# Fitting a helical minibinder to FliJ

The binder covered a largely helical surface on the flagellar export protein FliJ from Palleronia, where residues near the start of the chain lay beside a stretch from much later in the sequence. Leucine, isoleucine and methionine made a greasy patch there, bordered by arginines.

The target sequence: MKTNDLSRLSAIARMMRDRELAKVEGIVAHMNRLRADIARIEEARDARSRDTGLDAARLLGADVAWLAATEEQLTRAQAQMAMLRVTHENALREARRAFGRSDVLGTLSDDAAAKARRPKDPDD

The starting minibinder, 68 residues long: LSDILAKIARRYGPDTGEFVRRTMRVLEAVEKELKSSSSSKKSKDEDEDELKRKTLRFLESGDVIDDQ

Structure prediction before any mutation:
């Protein structure tokens, strides 16, 4: 295996590392958006709860149905978050593998380049 | 190449060794394909970038390069 081969291998390992990192970052961005959605739904529930307490006699069946639907929406969002946490852990594991390969091949490539520059051969 | 692959697998683990073996096979296949279209004038850097990009794409797809 020659220095050019090691350079190509190192570059491809870095490209794969960057792709695996981008996958992790995409999953985190999705989780952050879902967390914001959950917070928005929780606030709407809390705000309605304050208003419903004042008008309970007028809002009987509609408030019960609305609350039930809202709680189901939260339950489904939390289930989606749980699935995203699993996906995130799997992506982290793959990213760690890609970082490990990139580190090894980068070191091997750097060592080969340093050996090619040893002072055994004088300049022109 | 075999001696280097065995050394890498023994010293740095089988995951890195398998990556090197597979990537070298894909690199050789992609380079041969790109050279078969070499009648046109191309930048050295553009050819190298295309080689790396196509190699990465094959690795991500999980396709086996036709040599077995």
């Amino acid at each position: 295996m020659k220095t050019n081969d090691l350079s190509r291998l190192s570059a491809i390992a870095r490209m794969m590392r960057d792709r695996e990192l981008a996958k992790v970052e995409g999953i985190v961005a999705h989780m952050n958006r879902l967390r914001a959605d959950i917070a928005r739904i929780e606030e709407a529930r809390d705000a309605r709860s304050r208003d419903t307490g004042l008008d309970a006699a007028r809002l009987l069946g509609a408030d019960v149905a609305w609350l039930a639907a809202t709680e189901e929406q939260l339950t489904r969002a939390q289930a989606q978050m749980a699935m995203l946490r699993v996906t995130h852990e799997n992506a982290l594991r793959e990213a760690r593998r890609a970082f490990g390969r990139s580190d090894v091949l980068g070191t091997l490539s750097d060592d080969a380049a340093a050996k090619a520059r040893r002072p055994k051969d004088p300049d022109d | 190449l075999s001696d280097i692959l065995a050394k890498i697998a023994r010293r740095y683990g089988p995951d890195t060794g398998e990556f090197v073996r597979r990537t070298m096979r894909v690199l050789e296949a992609v380079e041969k394909e790109l050279k078969s279209s070499s009648s046109s004038k191309k930048s050295k850097d553009e050819d190298e970038d295309e080689l790396k990009r196509k190699t990465l794409r094959f690795l991500e797809s999980g396709d086996v390069i036709d040599d077995q």

All structures and binding effects here were model predictions, and experiments might show something different. Each design was built on the best so far, the incumbent, and compared with it.

## The central patch and its borders

F19→W + T23→I made predicted binding much weaker. On the binder's second helix, F19 had rested against target I12, A13, R101 and L105, bridging both stretches of the target. Tryptophan traded I12 for M16, while the new isoleucine kept threonine's contacts with target L9 and I12. Binder D15 lost its salt bridges to target R97 and R101, and binder V20 lost target L105, suggesting that the added bulk disturbed the neighbors.

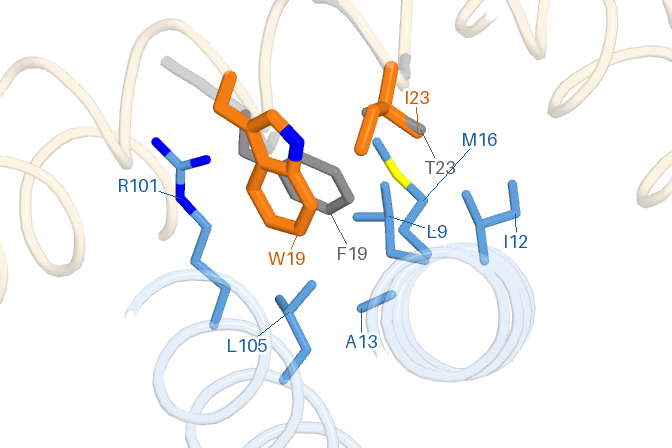
F19→W + T23→I near target L9, I12, A13, M16, R101 and L105, with old side chains gray, new ones orange and target residues blue. In every panel, a dashed line is a polar contact in that particular model; some don't hold up in repeat predictions, and the text doesn't count them.

With Y12→W + F19→A + K52→E, predicted binding fell sharply, and the model could not place the binder reliably. Binder Y12 had covered target V104 and L108, and binder K52 had touched target A11. Removing the central ring probably left a cavity, though the three changes could not be separated.

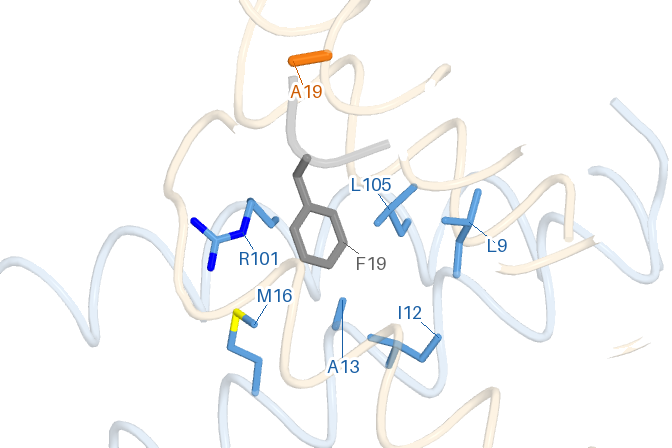
F19→A overlaid on the earlier design's pose, among target I12, A13, R101 and L105.

F19→Q + L56→W also gave far weaker predicted binding, with no dependable placement. Glutamine offered a polar amide to a mostly nonpolar site. On the binder's third helix, tryptophan may have crowded the spot where L56 had met target M15, M16 and R19.

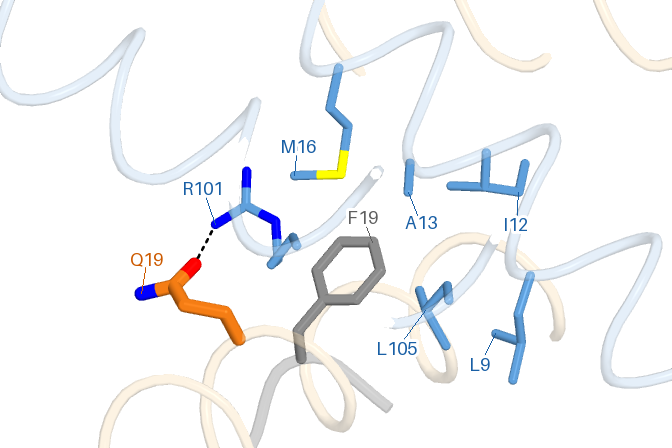
F19→Q beside target I12, A13, R101 and L105.

Predicted binding was much weaker for F19→L + E31→N + E48→Q, whose position on the target was uncertain. Leucine preserved the ring's greasiness but not its broad face. Binder E31 and E48 had both formed salt bridges with target R8, which neutral amides could not replace.

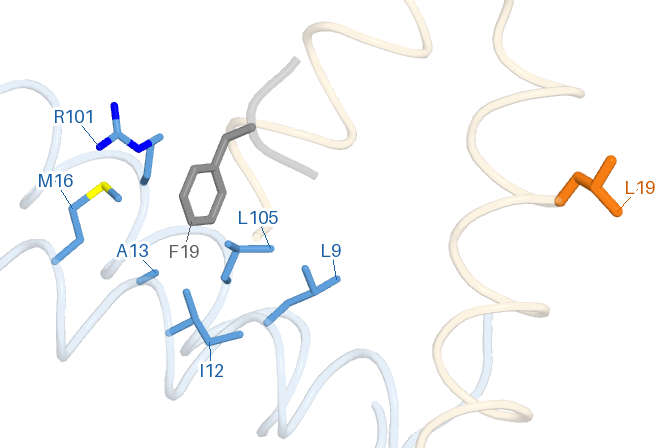
F19→L superimposed on the earlier design's pose, near target I12, A13, R101 and L105.

D15→G + F19→I + R53→L greatly weakened predicted binding and left no trustworthy complex. Binder R53 had only grazed target M15, so the other changes were likelier causes. Glycine removed the charge facing target R97 and R101 and tends to loosen helices, while isoleucine differs in shape from a flat ring.

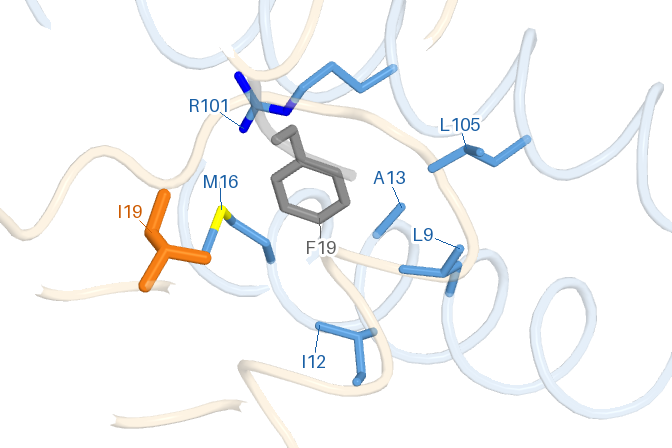
F19→I set onto the earlier design's pose, with target I12, A13, R101 and L105.

## The methionine patch and the second helix

L56→K + E60→N led to far weaker predicted binding, and the docking was unresolved. Lysine brought positive charge to target M15, M16 and R19 just as binder E60, the salt-bridge partner of that arginine, was neutralized. Repulsion and poorer nonpolar cover were both plausible.

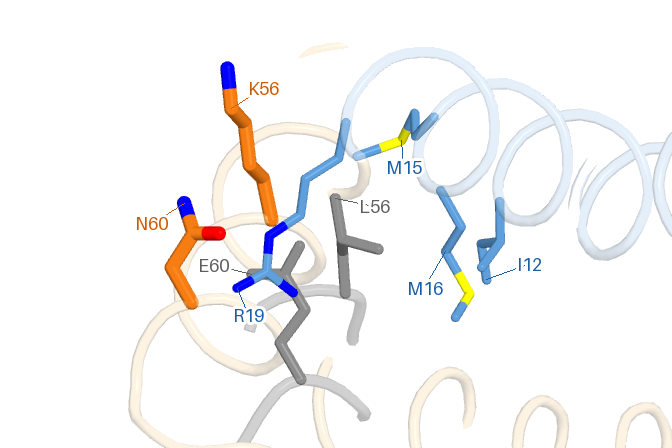
L56→K + E60→N facing target I12, M15, M16 and R19.

For T23→N + L56→F, predicted binding again dropped steeply, without a credible arrangement. Phenylalanine kept the site by the target methionines nonpolar. Asparagine, however, lacked the methyl group that binder T23 could present to target L9 and I12, making it a chemical suspect.

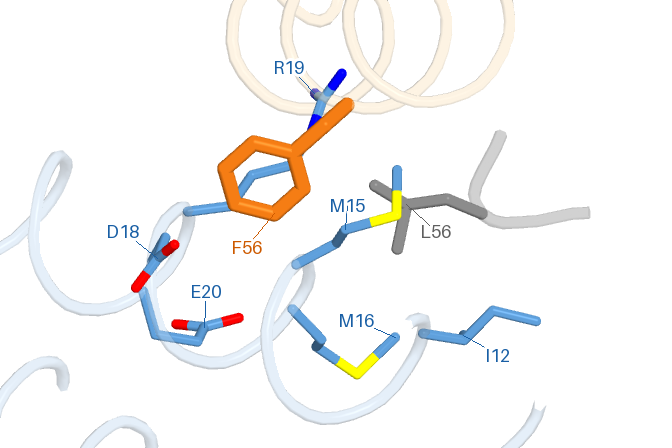
L56→F laid over the earlier design's pose, near target M15, M16 and R19.

I4→Y + F19→W + L56→F left predicted binding about unchanged. Tyrosine, on the binder's first helix, kept target M1 and added L6. Both other rings retained their predecessors' partners, although binder L59 lost target M16. Tryptophan could therefore fit the center in this combination, which cast suspicion on the changes at binder position 23 in the earlier designs.

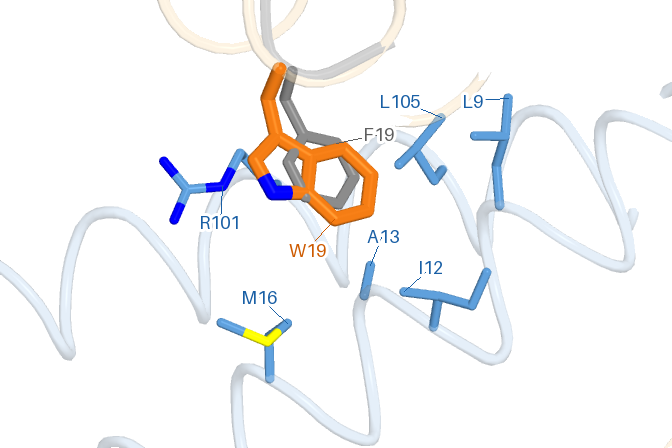
F19→W against target I12, A13, R101 and L105.

Y12→L + L27→E + L59→M was predicted to bind far more weakly, and no convincing pose emerged. Binder L27 had lain against target R8 and I12, so glutamate might have suited the arginine but hardly the isoleucine. The other changes shrank the cover on target V104 and L108 and put a more flexible chain by target M16.

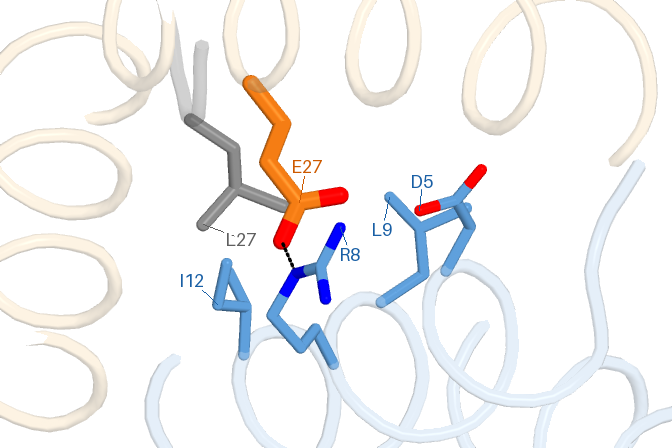
L27→E near target D5, R8, L9 and I12.

## The charged rim

Much weaker predicted binding followed I4→K + D15→R + E31→L, with the binder's placement in doubt. Arginine replaced an acid beside target R97 and R101, probably turning attraction into repulsion. Leucine could not pair with target R8, and lysine put a charge where isoleucine had touched target M1.

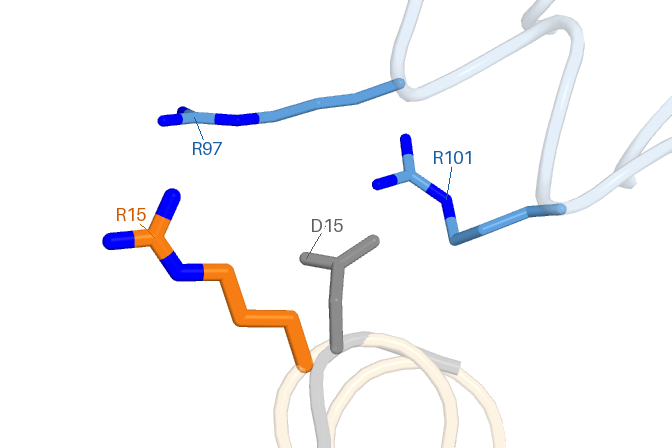
D15→R next to target R97 and R101.

V20→M + E48→S weakened predicted binding greatly. Methionine kept valine's contacts with target L9 and L105 and reached M1 too. But serine made no lasting contact where glutamate had paired with target R8, and binder L51 also came away from that arginine. The loss around R8 seemed to outweigh the extra reach.

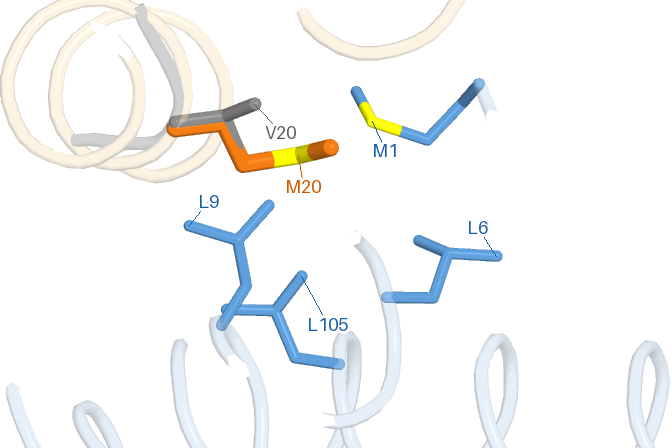
V20→M among target M1, L6, L9 and L105.

E31→Q + L51→F + L59→H gave much weaker predicted binding and no reliable structure for the complex. Around target R8, one change removed an acid and another enlarged a leucine that had leaned on the arginine. Histidine also made the contact with target M16 more polar, so the cause remained open.

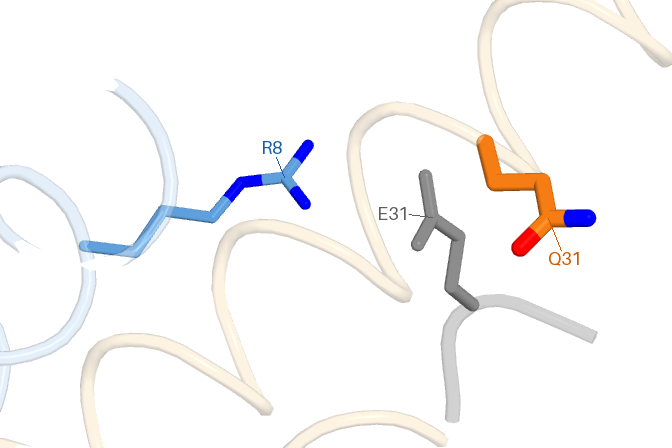
E31→Q mapped onto the earlier design's pose, beside target R8.

## The two ends of the target's first helix

With L56→F + E60→V, predicted binding was stronger, and this design became the incumbent. Phenylalanine met target M15, M16 and R19, as leucine had. Valine gave up the salt bridge to target R19 but still lay against it. Arginine has a nonpolar stem, and covering it and the methionines may have been worth more than the charge pair, although neither change was tested alone.

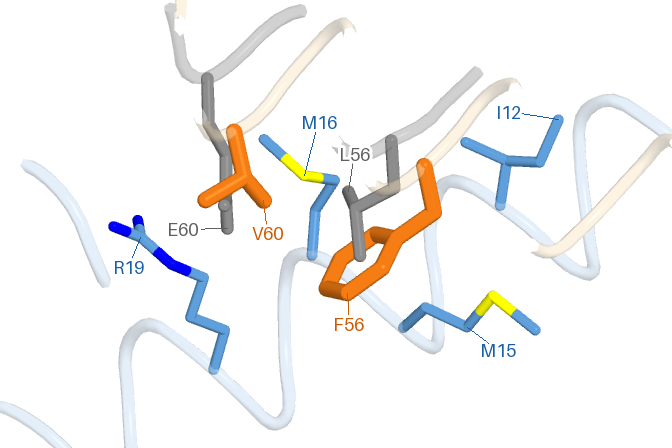
L56→F + E60→V against target I12, M15, M16 and R19.

I4→F + M24→L + E28→R strengthened predicted binding further, and all three changes were carried forward. Phenylalanine settled on target M1, which isoleucine now only brushed, and leucine kept methionine's contacts with target D5 and L9. Where glutamate had no persistent partner, arginine formed a salt bridge with target D5 and lay along K2, despite the like charges of K2 and R8 nearby. Binder E31 gained a salt bridge to target K2, while binder L27 lost target I12. The richer charge network plausibly helped, but the credit was shared.

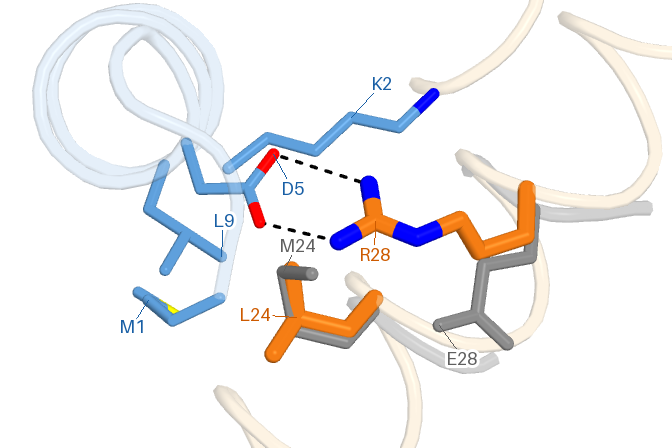
M24→L + E28→R near target M1, K2, D5 and L9.

## Around the core

T16→M + K52→I made little difference to predicted binding, so the incumbent stayed. Methionine rested on target R101 and V104, which threonine had scarcely reached, and isoleucine kept target R8 while exchanging A11 for I12. Meanwhile binder F19 lost target I12 and binder V20 lost target L105, so gains at the edge may have been offset in the center.

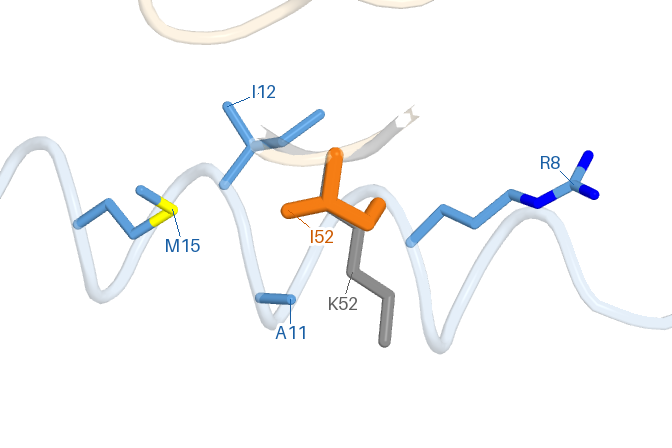
K52→I beside target R8, A11, I12 and M15.

Predicted binding held roughly level with V20→I + K52→I. The isoleucine at binder position 20 kept target L105 but lost L9, and the one at 52 kept target A11 but lost R8. Binder T16 gained contact with target V104. These shifts apparently cost little overall.

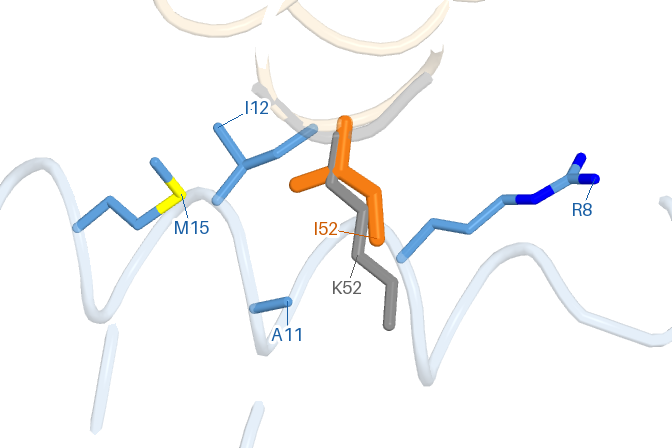
K52→I with target R8, A11, I12 and M15.

T16→M + V20→I + K54→R likewise left predicted binding much as it was. Methionine spread over target R101, V104 and L105, isoleucine again lost target L9, and neither residue at binder position 54 engaged the target steadily. Binder D15 lost its salt bridge to target R101, and binder F19 and V60 slipped off target I12 and M16, respectively. Again the longer side chain seemed to trade contacts with its neighbors.

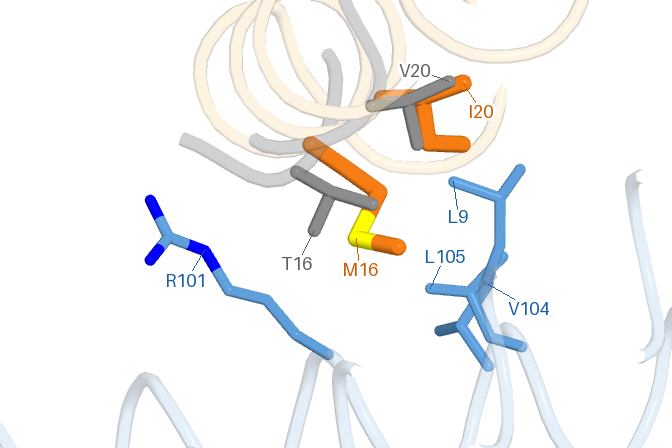
T16→M + V20→I near target L9, R101, V104 and L105.

## Beside target R19 and R8

F56→K + V60→I produced weaker predicted binding. Isoleucine kept valine's contacts with target M16 and R19, but lysine held only M15 of the ring's partners. Farther away, binder F19 lost target I12 and binder R28 left target K2. As with the earlier lysine here, a positive charge seemed ill suited to methionines beside an arginine.

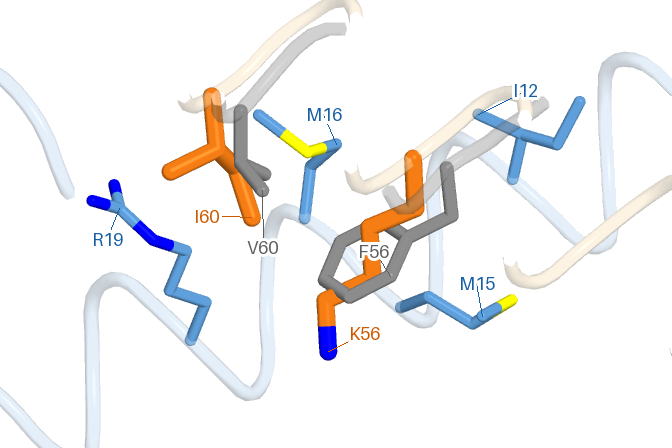
F56→K + V60→I facing target I12, M15, M16 and R19.

Predicted binding was far weaker with L27→Y + R28→Y. The tyrosines made hydrogen bonds to target R8 and D5, respectively, and binder L24 reached target M1. However, the salt bridge to target D5 was gone, and target R8 lost both its salt bridge with binder E31 and its contact with binder L51. The new hydrogen bonds were apparently poor compensation.

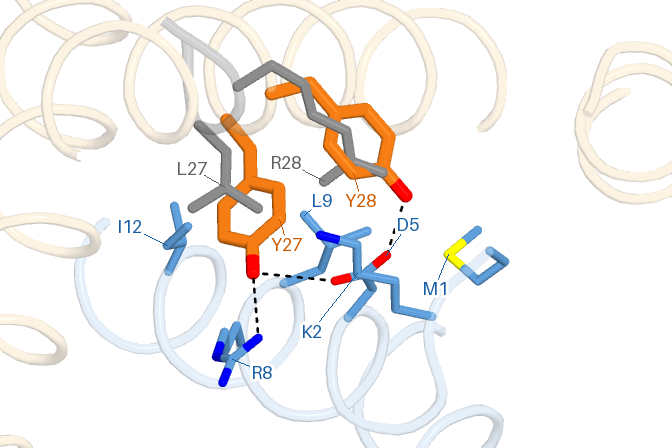
L27→Y + R28→Y near target K2, D5, R8 and I12.

## What this surface asked of a binder

The best design carried I4→F + M24→L + E28→R + L56→F + E60→V. Its predicted binding was far stronger than the starting design's, and its interface was modelled with confidence.

The final sequence: LSDFLAKIARRYGPDTGEFVRRTLRVLRAVEKELKSSSSSKKSKDEDEDELKRKTFRFLVSGDVIDDQ

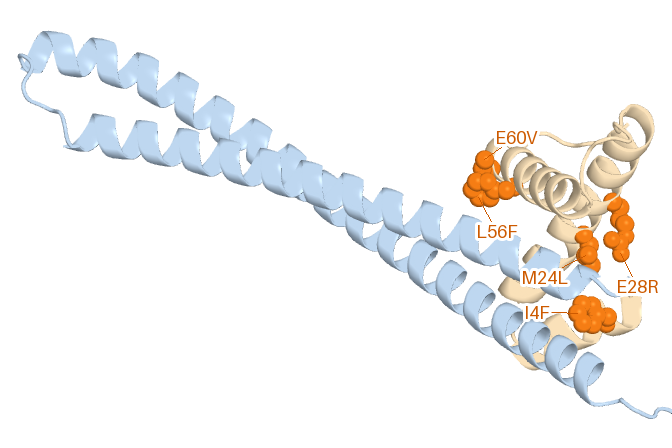
The whole final complex, with the target pale blue, the binder pale orange and side chains that differ from the start as orange spheres.

The predictions favored an aromatic ring at binder position 19, between target I12, A13, M16, R101 and L105, with V20, T23 and L24 of the binder covering target L9. They also favored nonpolar residues at binder 56, 59 and 60, over target M15, M16 and R19, and the best design added a ring at binder 4 against target M1.

At the rim, the favored pattern was binder D15 facing target R101, binder E31 and E48 pairing with target R8, and binder R28 reaching target D5. The salt bridge to target R19 was dispensable, and extra nonpolar bulk at binder 16 or 20 brought no net predicted gain.

Because changes always came in groups, the warnings were inferences. The predictions argued against a nonaromatic residue at binder 19, lysine at 56, the replacements tried at 23 and 27, and removing the acids that faced target R8 and R101.